Designing a minibinder for an AsnC family transcriptional regulator

The surface in question is a helix, a short loop and a strand in the C-terminal part of the target, an AsnC family transcriptional regulator from Sphingomonadales. The binder is a helical miniprotein of 67 residues, so any higher residue number belongs to the target. All structures and binding outcomes here are inferred by computation, not measured.

Target sequence: MQLDEFDRGIIAALQEDARMPVAQVAERVALSATPVSRRIKRLEDEGVIRGYAPVLDPRRLGFELEAYVLINLVAHVDENIARFEQAIADNPYVIACHAVTGDMDYLVRVIARNVEHLSQITLRTLLRIPGVRDVKSIIVLETIKEDRAVPVEI

Starting binder: MTREEALERIREAYPDFSEKQQELVGIYEAMRDMDEEENEEGLDEIDEIYDSLTPEELVELFVRYGL

Predicted complex (target, then binder):
């Protein structure tokens, strides 16, 4: 899919305020509301816009800790991978999981209410997933930057 | 590595850890060489030790060792 200047302008506006009314988006990109609505729907249908969600602050919801957890599996066989990925998908305190390059197999992002909760997630849950050999936690001390915007060339 | 070898390494590397902290980490490191059945026993032992740790001891394990 190729994005034109109007598509990029619409995306930029929605990244600034996803609740921006179509009329206001239209004014910003110098189109009428009807073509803007059609372009937004096309961007959604083609997967450029994957959805809309509130951006939440976990600390205000009682999650005082964030950690990145490196995980190794005992063996990289399909059954172990499937069991691990299912267990990750079922865990609401795991908010991201990536298969990564290097000496570790996965990088997992975890939020926890406190240190006791973090230990329950890592030692009593993640480490108990069949096929998991090693769990190493990296606690986030401070978030310097966290931005969900994707640069859009205008 | 055996549990005794792991415990000796941990005592040398973290001599100021409590006995409970050293035991927990020693079991964890020895588990890397165990099969799945042996791992289950090690996990149960870790759970028991975990329940006896103070919050401060638990923080030290995450911050200094990286559990």
């Amino acid at each position: 899919m190729q994005l034109d200047e109007f598509d990029r302008g619409i995306i930029a506006a929605l990244q600034e305020d996803a609740r921006m009314p179509v009329a206001q988006v239209a004014e910003r990109v110098a189109l009428s509301a009807t073509p803007v609505s059609r372009r937004i729907k096309r961007l959604e249908d083609e997967g450029v816009i994957r959805g809309y969600a509130p951006v939440l602050d976990p600390r205000r919801l009682g999650f005082e800790l964030e950690a990145y957890v490196l995980i190794n599996l005992v063996a990289h066989v399909d059954e172990n991978i499937a069991r691990f990925e299912q267990a990750i998908a079922d865990n609401p305190y795991v908010i991201a999981c990536h298969a990564v390059t290097g000496d570790m197999d996965y990088l997992v992002r975890v939020i926890a209410r406190n240190v006791e909760h973090l230990s329950q997630i890592t030692l009593r849950t993640l480490l108990r997933i069949p096929g998991v050999r090693d769990v190493k936690s990296i606690i986030v001390l401070e978030t310097i930057k966290e931005d969900r915007a994707v640069p859009v060339e205008i | 590595m055996t549990r005794e070898e792991a415990l000796e390494r941990i005592r040398e590397a973290y001599p100021d850890f409590s006995e409970k902290q050293q035991e927990l980490v020693g079991i964890y490191e020895a588990m890397r060489d165990m099969d799945e059945e042996e791992n289950e026993e090690g996990l149960d032992e870790i759970d028991e030790i975990y329940d006896s740790l103070t919050p401060e001891e638990l923080v030290e394990l995450f911050v200094r060792y990286g559990l």

Each design is made from, and compared with, the best so far, called the incumbent.

Design 1. Do R32Y in the binder's helix 2 and E36S in helix 3 make a better or a worse binder? Result: Neither; predicted binding stays comparable. Two charged side chains become neutral, but the binder cannot be placed reliably on the target before or after, so there are no contacts to interpret. The starting binder remains the incumbent.

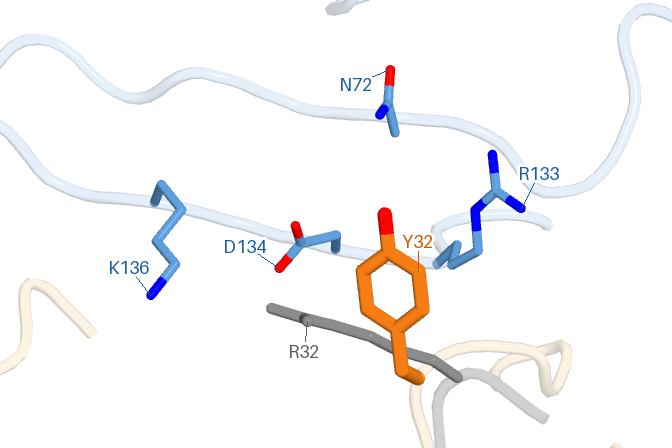
R32Y with target N72, R133, D134 and K136; close-ups show the old side chain in gray, the new in orange and target residues in blue. In every panel, a dashed line is a polar contact in that particular model; some don't hold up in repeat predictions, and the text doesn't count them.

Design 2. Does Y50L, in helix 3, help, hurt or make no difference? Result: It is predicted to help greatly. The binder now takes a defined position, with L50 against L123 and R124 of the target helix. Leucine probably fits the nonpolar patch formed by L123 and the stem of R124 better than a bulky aromatic ring does. This design becomes the incumbent.

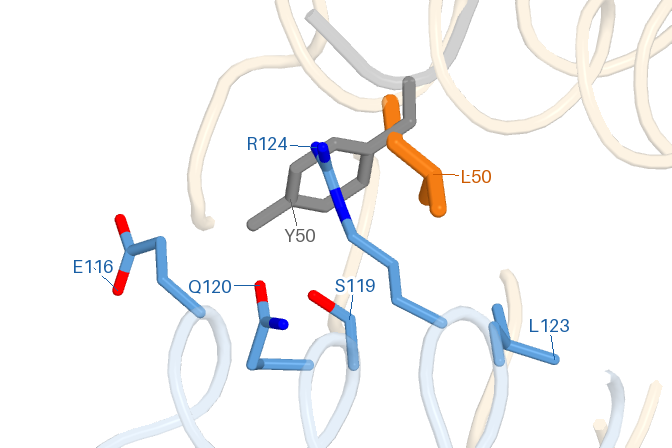
Y50L with target E116, S119, Q120, L123 and R124.

Design 3. Would V59T and F62Y, both in helix 4, compromise the binder's hold? Result: Unlikely; the hold is predicted to tighten. Y62 keeps the phenylalanine's contacts with target V115, L118, S119, S137 and I139, and adds hydrogen bonds to T122 and the S119 backbone. T59 only grazes V115, where valine sat against it. The tyrosine hydroxyl is a plausible source of the gain, although the changes are not separated. Both carry forward.

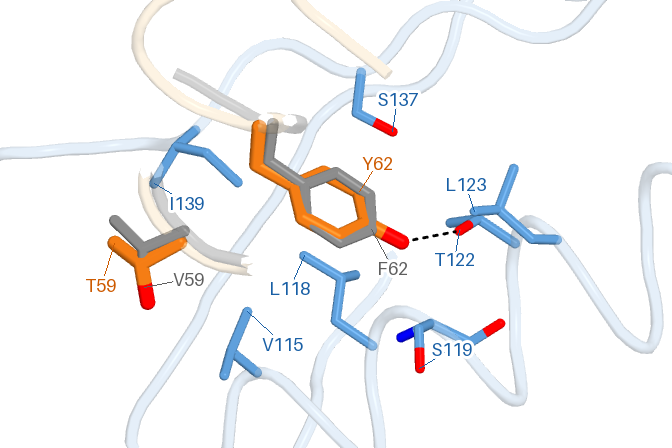
F62Y and V59T with target V115, L118, S119, T122, L123, S137 and I139.

Design 4. Is P55A, in helix 4, an improvement over the incumbent? Result: No, it is predicted to be on par. Proline rests against target E116, while alanine just brushes V115 and E116, suggesting that this contact contributes little. P55 stays.

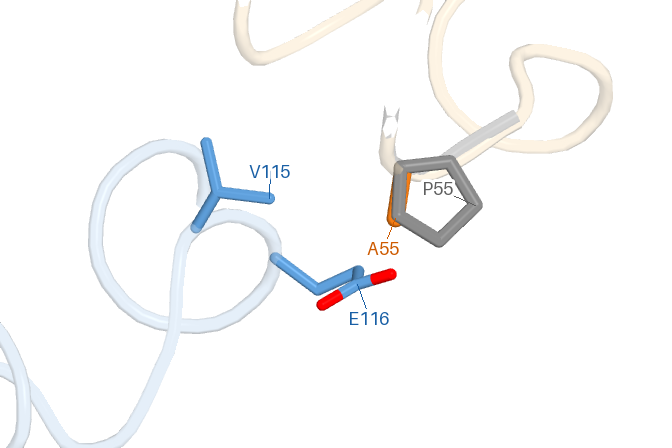
P55A with target V115 and E116.

Design 5. Is the binder better or worse with D51Q in helix 3 and L58Y in helix 4? Result: Far worse, by prediction. In the incumbent, D51 forms a salt bridge with target R124, and L58 lies against V115, E116 and S119. With the charge removed and the leucine enlarged, the binder no longer has a reliable placement. Either change could be responsible, and neither is kept.

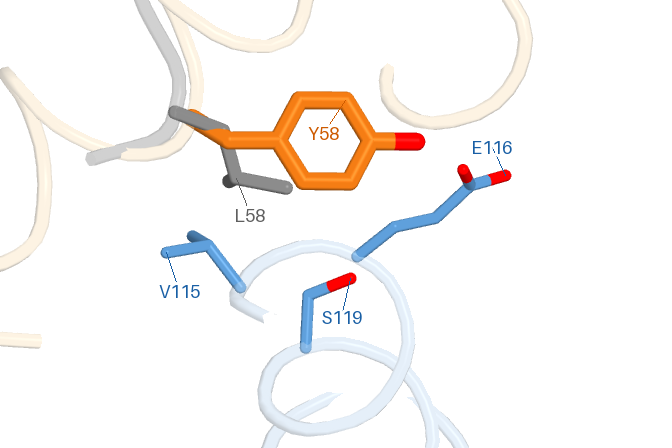
L58Y with target V115, E116 and S119.

Design 6. How does L50F rate: helpful, harmful or neutral? Result: Very harmful to predicted binding. Leucine contacts target L123 and R124; phenylalanine keeps R124 but leaves L123 for the polar E116 and S119. A new salt bridge from binder D47 to R124 does not compensate. As with the original tyrosine, an aromatic ring seems to fit poorly here, and L50 stays.

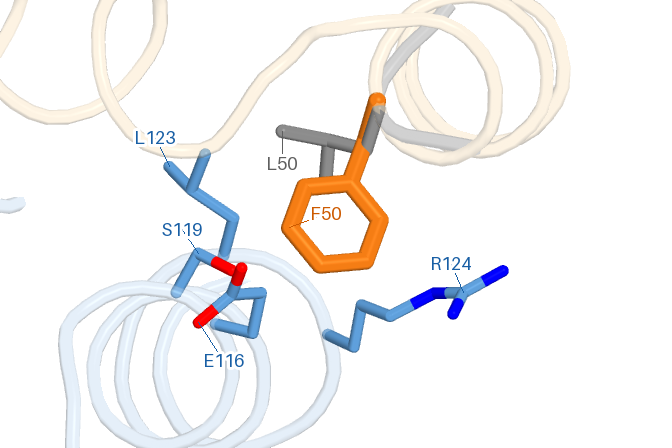
L50F with target E116, S119, L123 and R124.

Design 7. Are D51Y and Y62M likely to weaken the hold on the target? Result: Yes, the modelled hold is far weaker. Y51 touches and hydrogen-bonds to target R124 but cannot form the aspartate's salt bridge. M62 keeps V115, L118 and S119, yet loses the tyrosine's hydrogen bonds and its reach to S137 and I139 on the strand. The backbone bond with S137 also shifts from binder L67 to G66. Losing a ring that spans helix and strand may account for part of the drop. Both changes are discarded.

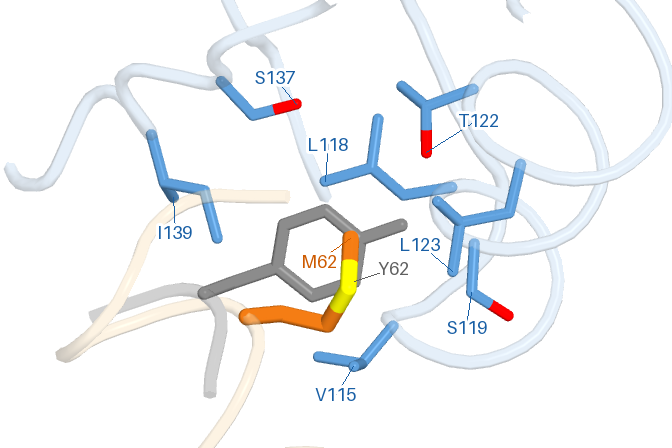
Y62M with target V115, L118, S119, T122, L123, S137 and I139.

Design 8. Do N39R and L43W, both in helix 3, improve on the incumbent? Result: Yes, the predicted improvement is large. N39 has no lasting contact, whereas the longer R39 lies along target R133 and hydrogen-bonds to the backbone of V132 and R133. W43 covers L127 and R128, as leucine does, but offers a broader face. The backbone hydrogen bond from position 43 to R128 disappears, as does binder D44's salt bridge to it. Elsewhere, binder Y28 gains contact with V135, D47 pairs with R124, and Y62 bonds to the L118 backbone. The gain may be spread across the interface, and both changes enter the incumbent.

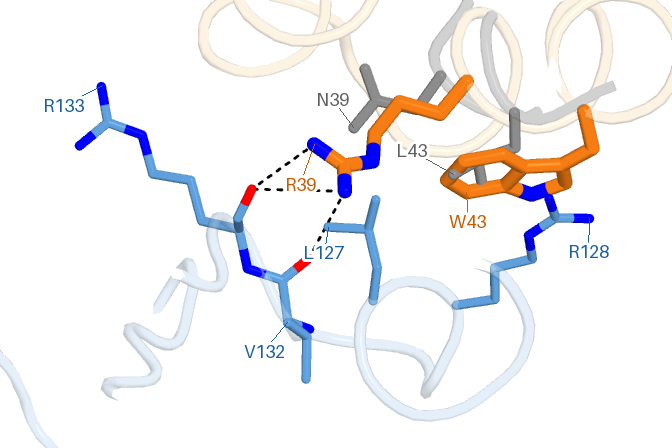
L43W and N39R with target L127, R128, V132 and R133.

Design 9. Do L58P in helix 4 and L67W at the binder's C-terminus give a better or a worse binder? Result: A far worse one is predicted. P58 keeps target V115 but loses S119. W67 preserves the backbone bonds to S137 and adds contact with L123, while binder G66 also bonds to S137 and Y28 leaves V135. Proline lacks the amide hydrogen that a helix relies on, so distortion may outweigh the added contacts, although W67 could also be at fault. The incumbent stands.

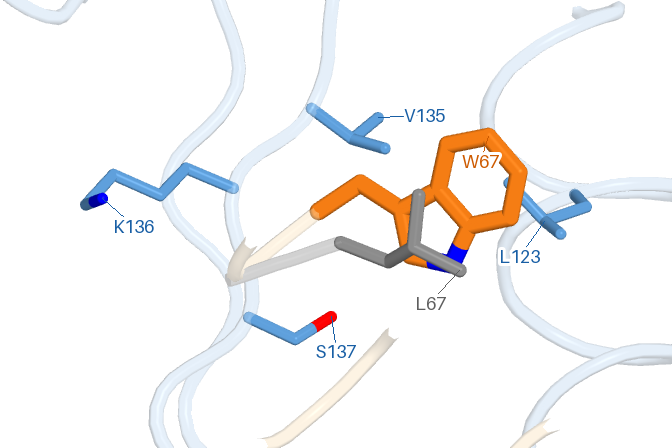
L67W with target L123, V135, K136 and S137.

Design 10. On the present incumbent, is P55A helpful, harmful or neutral? Result: Neutral in the prediction. Proline's contact with target E116 gives way to a glancing one with V115, and binder Y28 loses its packing against V135. Neither contact appears decisive, and the change is not adopted.

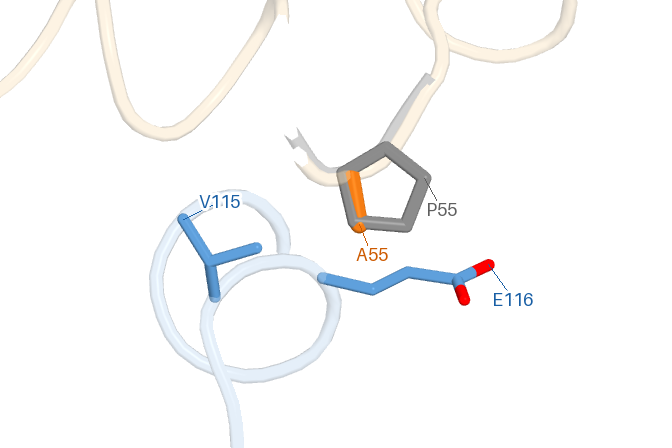
P55A with target V115 and E116.

Design 11. Would I46F and D51L, both in helix 3, loosen the binder's hold? Result: Unlikely; the computed hold stays about the same. I46 scarcely reaches target R128, whereas F46 settles against L123. L51 gives up the salt bridge and only skims R124, and binder Y28 again loses its packing with V135. New nonpolar contact may offset the lost charge pair, or both may matter little. The incumbent is unchanged.

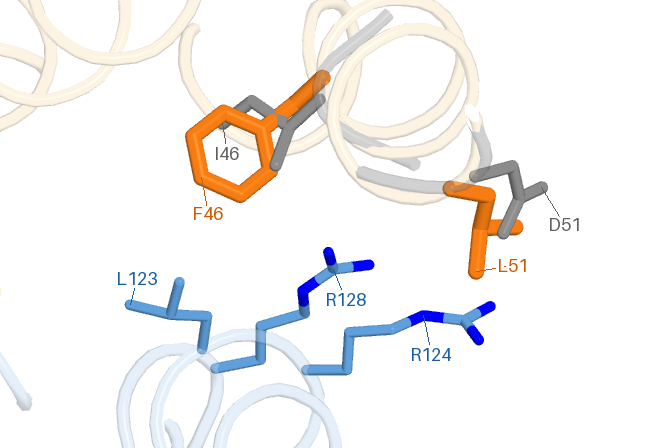
I46F and D51L with target L123, R124 and R128.

Design 12. Is the design with Y28W in helix 2 and L50K an improvement? Result: No, it is predicted to be a large step backward. Y28 contacts target L123, L127 and V135 and hydrogen-bonds to D134 and the V135 backbone; W28 merely lies against L127 and D134. K50 abandons L123 and R124 for a salt bridge with E116 and a hydrogen bond to S119. Binder D51 ends up near the like-charged E116, P55 loses E116, and the bonds from Y62 to L118 and between the L67 and S137 backbones vanish. The new polar pairs seem a poor exchange for so much packing and bonding. Neither change is kept.

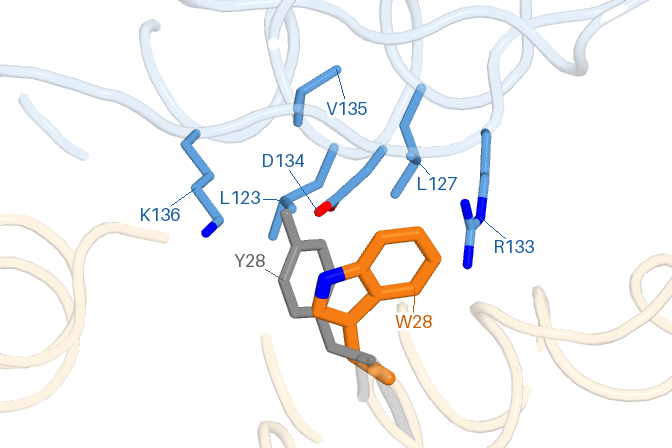
Y28W with target L123, L127, R133, D134, V135 and K136.

Design 13. Do W43L and Y62F leave the binder better or worse? Result: Worse, as modelled. Both restore starting residues. F62 retains the ring contacts but loses the hydrogen bonds to target L118, S119 and T122. L43 still meets L127 and R128, and its backbone bond and binder D44's salt bridge to R128 return. Binder L67 gains L123, but Y28 and R32 lose packing against the strand, and D47 its bridge to R124. The hydroxyl and the larger ring may both matter, and both stay.

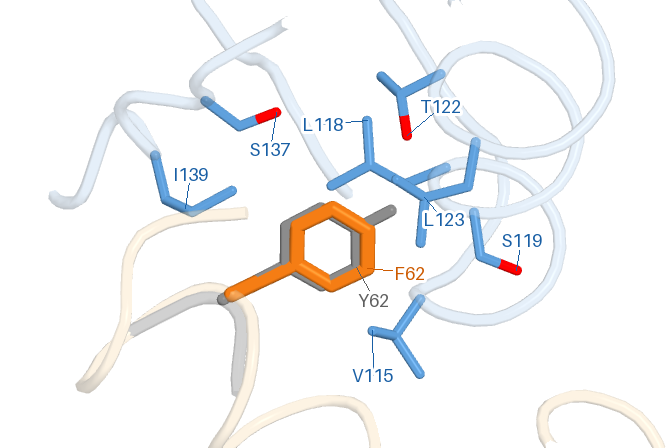
Y62F with target V115, L118, S119, T122, L123, S137 and I139.

Design 14. Do W43D and L58W help, hurt or do neither? Result: They are predicted to hurt badly. D43 forms a salt bridge with target R128 but loses L127. W58 adds E116 and L123 to the leucine's V115 and S119, and binder L24 reaches L123, while Y28's packing with V135 and Y62's bond to L118 are lost. Aspartate may leave a nonpolar patch uncovered, and tryptophan may crowd helix 4. The incumbent stands.

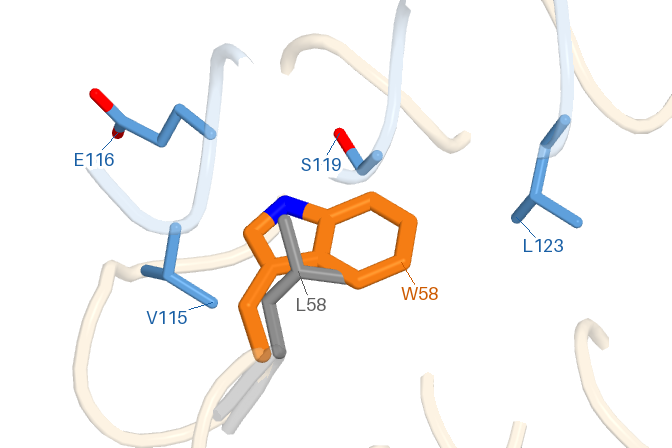
L58W with target V115, E116, S119 and L123.

Design 15. Is V63L, in helix 4, likely to compromise the hold? Result: No; the expected hold is much the same. Valine makes no consistent contact, while leucine reaches target I139, and binder Y62 loses its bond to the L118 backbone. These effects may cancel or simply be small. V63 stays.

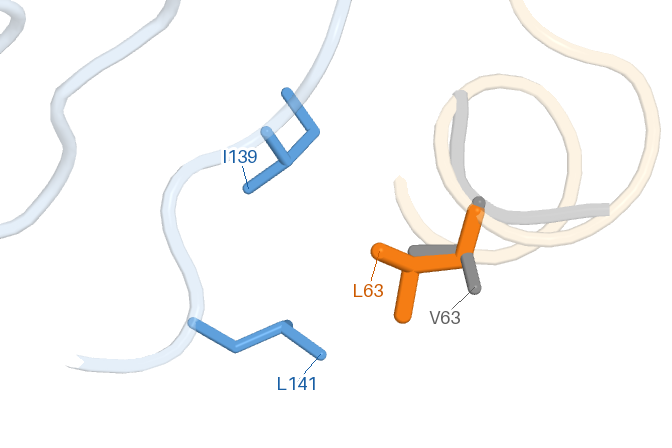
V63L with target I139 and L141.

Design 16. Does W43A improve on the incumbent? Result: No, predicted binding takes a step backward. Alanine touches target R128 and makes a backbone hydrogen bond to it, but cannot reach L127. Binder M31 picks up L127 and D44 pairs with R128, while D47's salt bridge to R124 becomes a simple contact, Y28 loses packing with V135, and Y62 loses its L118 bond. This single change shows that tryptophan contributes, probably by covering L127 and R128 together and steadying the surrounding contacts. W43 stays.

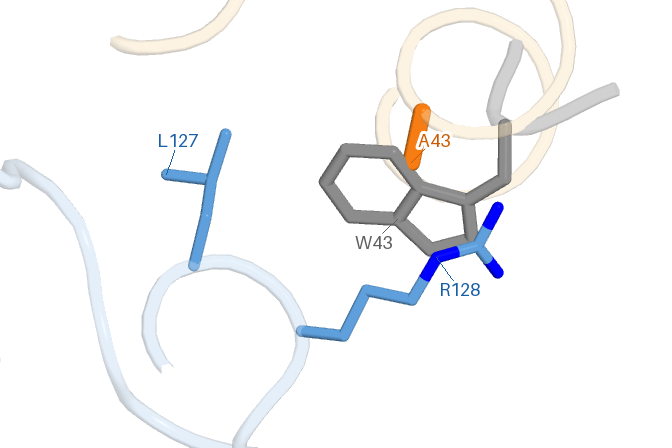
W43A with target L127 and R128.

The best overall is design 8, which carries N39R, L43W, Y50L, V59T and F62Y. Its interface is modelled with confidence, and it is predicted to bind far better than the start.

Final binder: MTREEALERIREAYPDFSEKQQELVGIYEAMRDMDEEEREEGWDEIDEILDSLTPEELTELYVRYGL

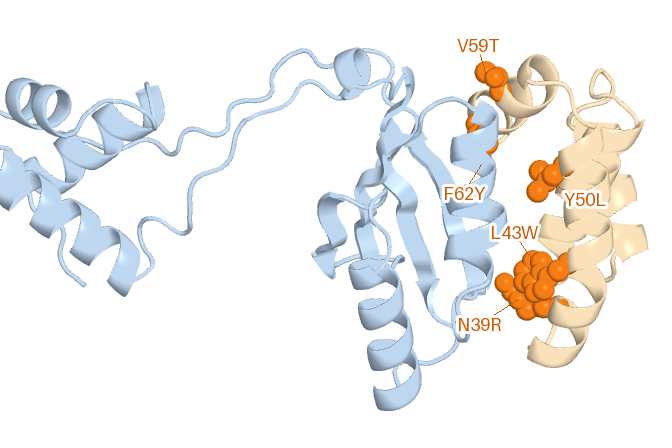
The final complex, with the target pale blue, the binder pale orange and side chains that differ from the start as orange spheres.

The predictions favor a binder that covers the nonpolar face of the target helix with closely fitted side chains: leucine at 50 against L123 and R124, tryptophan at 43 over L127 and R128, and leucine at 58 against V115 and S119. Tyrosines at 28 and 62 each span helix and strand, combining ring packing with hydrogen bonds. The evidence is most direct for positions 43 and 50, since 28, 58 and 62 change only alongside other residues.

Around this core, the favored design has R39 reaching the target backbone at V132 and R133, R32 pairing with D134, D47 and D51 facing the helix's arginines, and the L67 backbone bonding to S137. Binder positions 55 and 63 tolerate the modest changes tried, and D51 can become leucine when F46 accompanies it.

The predictions argue against aromatic rings at 50 and small side chains at 43. Paired changes also cast doubt on charges at either position, proline or large aromatics at 58, and replacing either tyrosine. An added salt bridge or contact is no sign of progress when the core packing is lost along the way.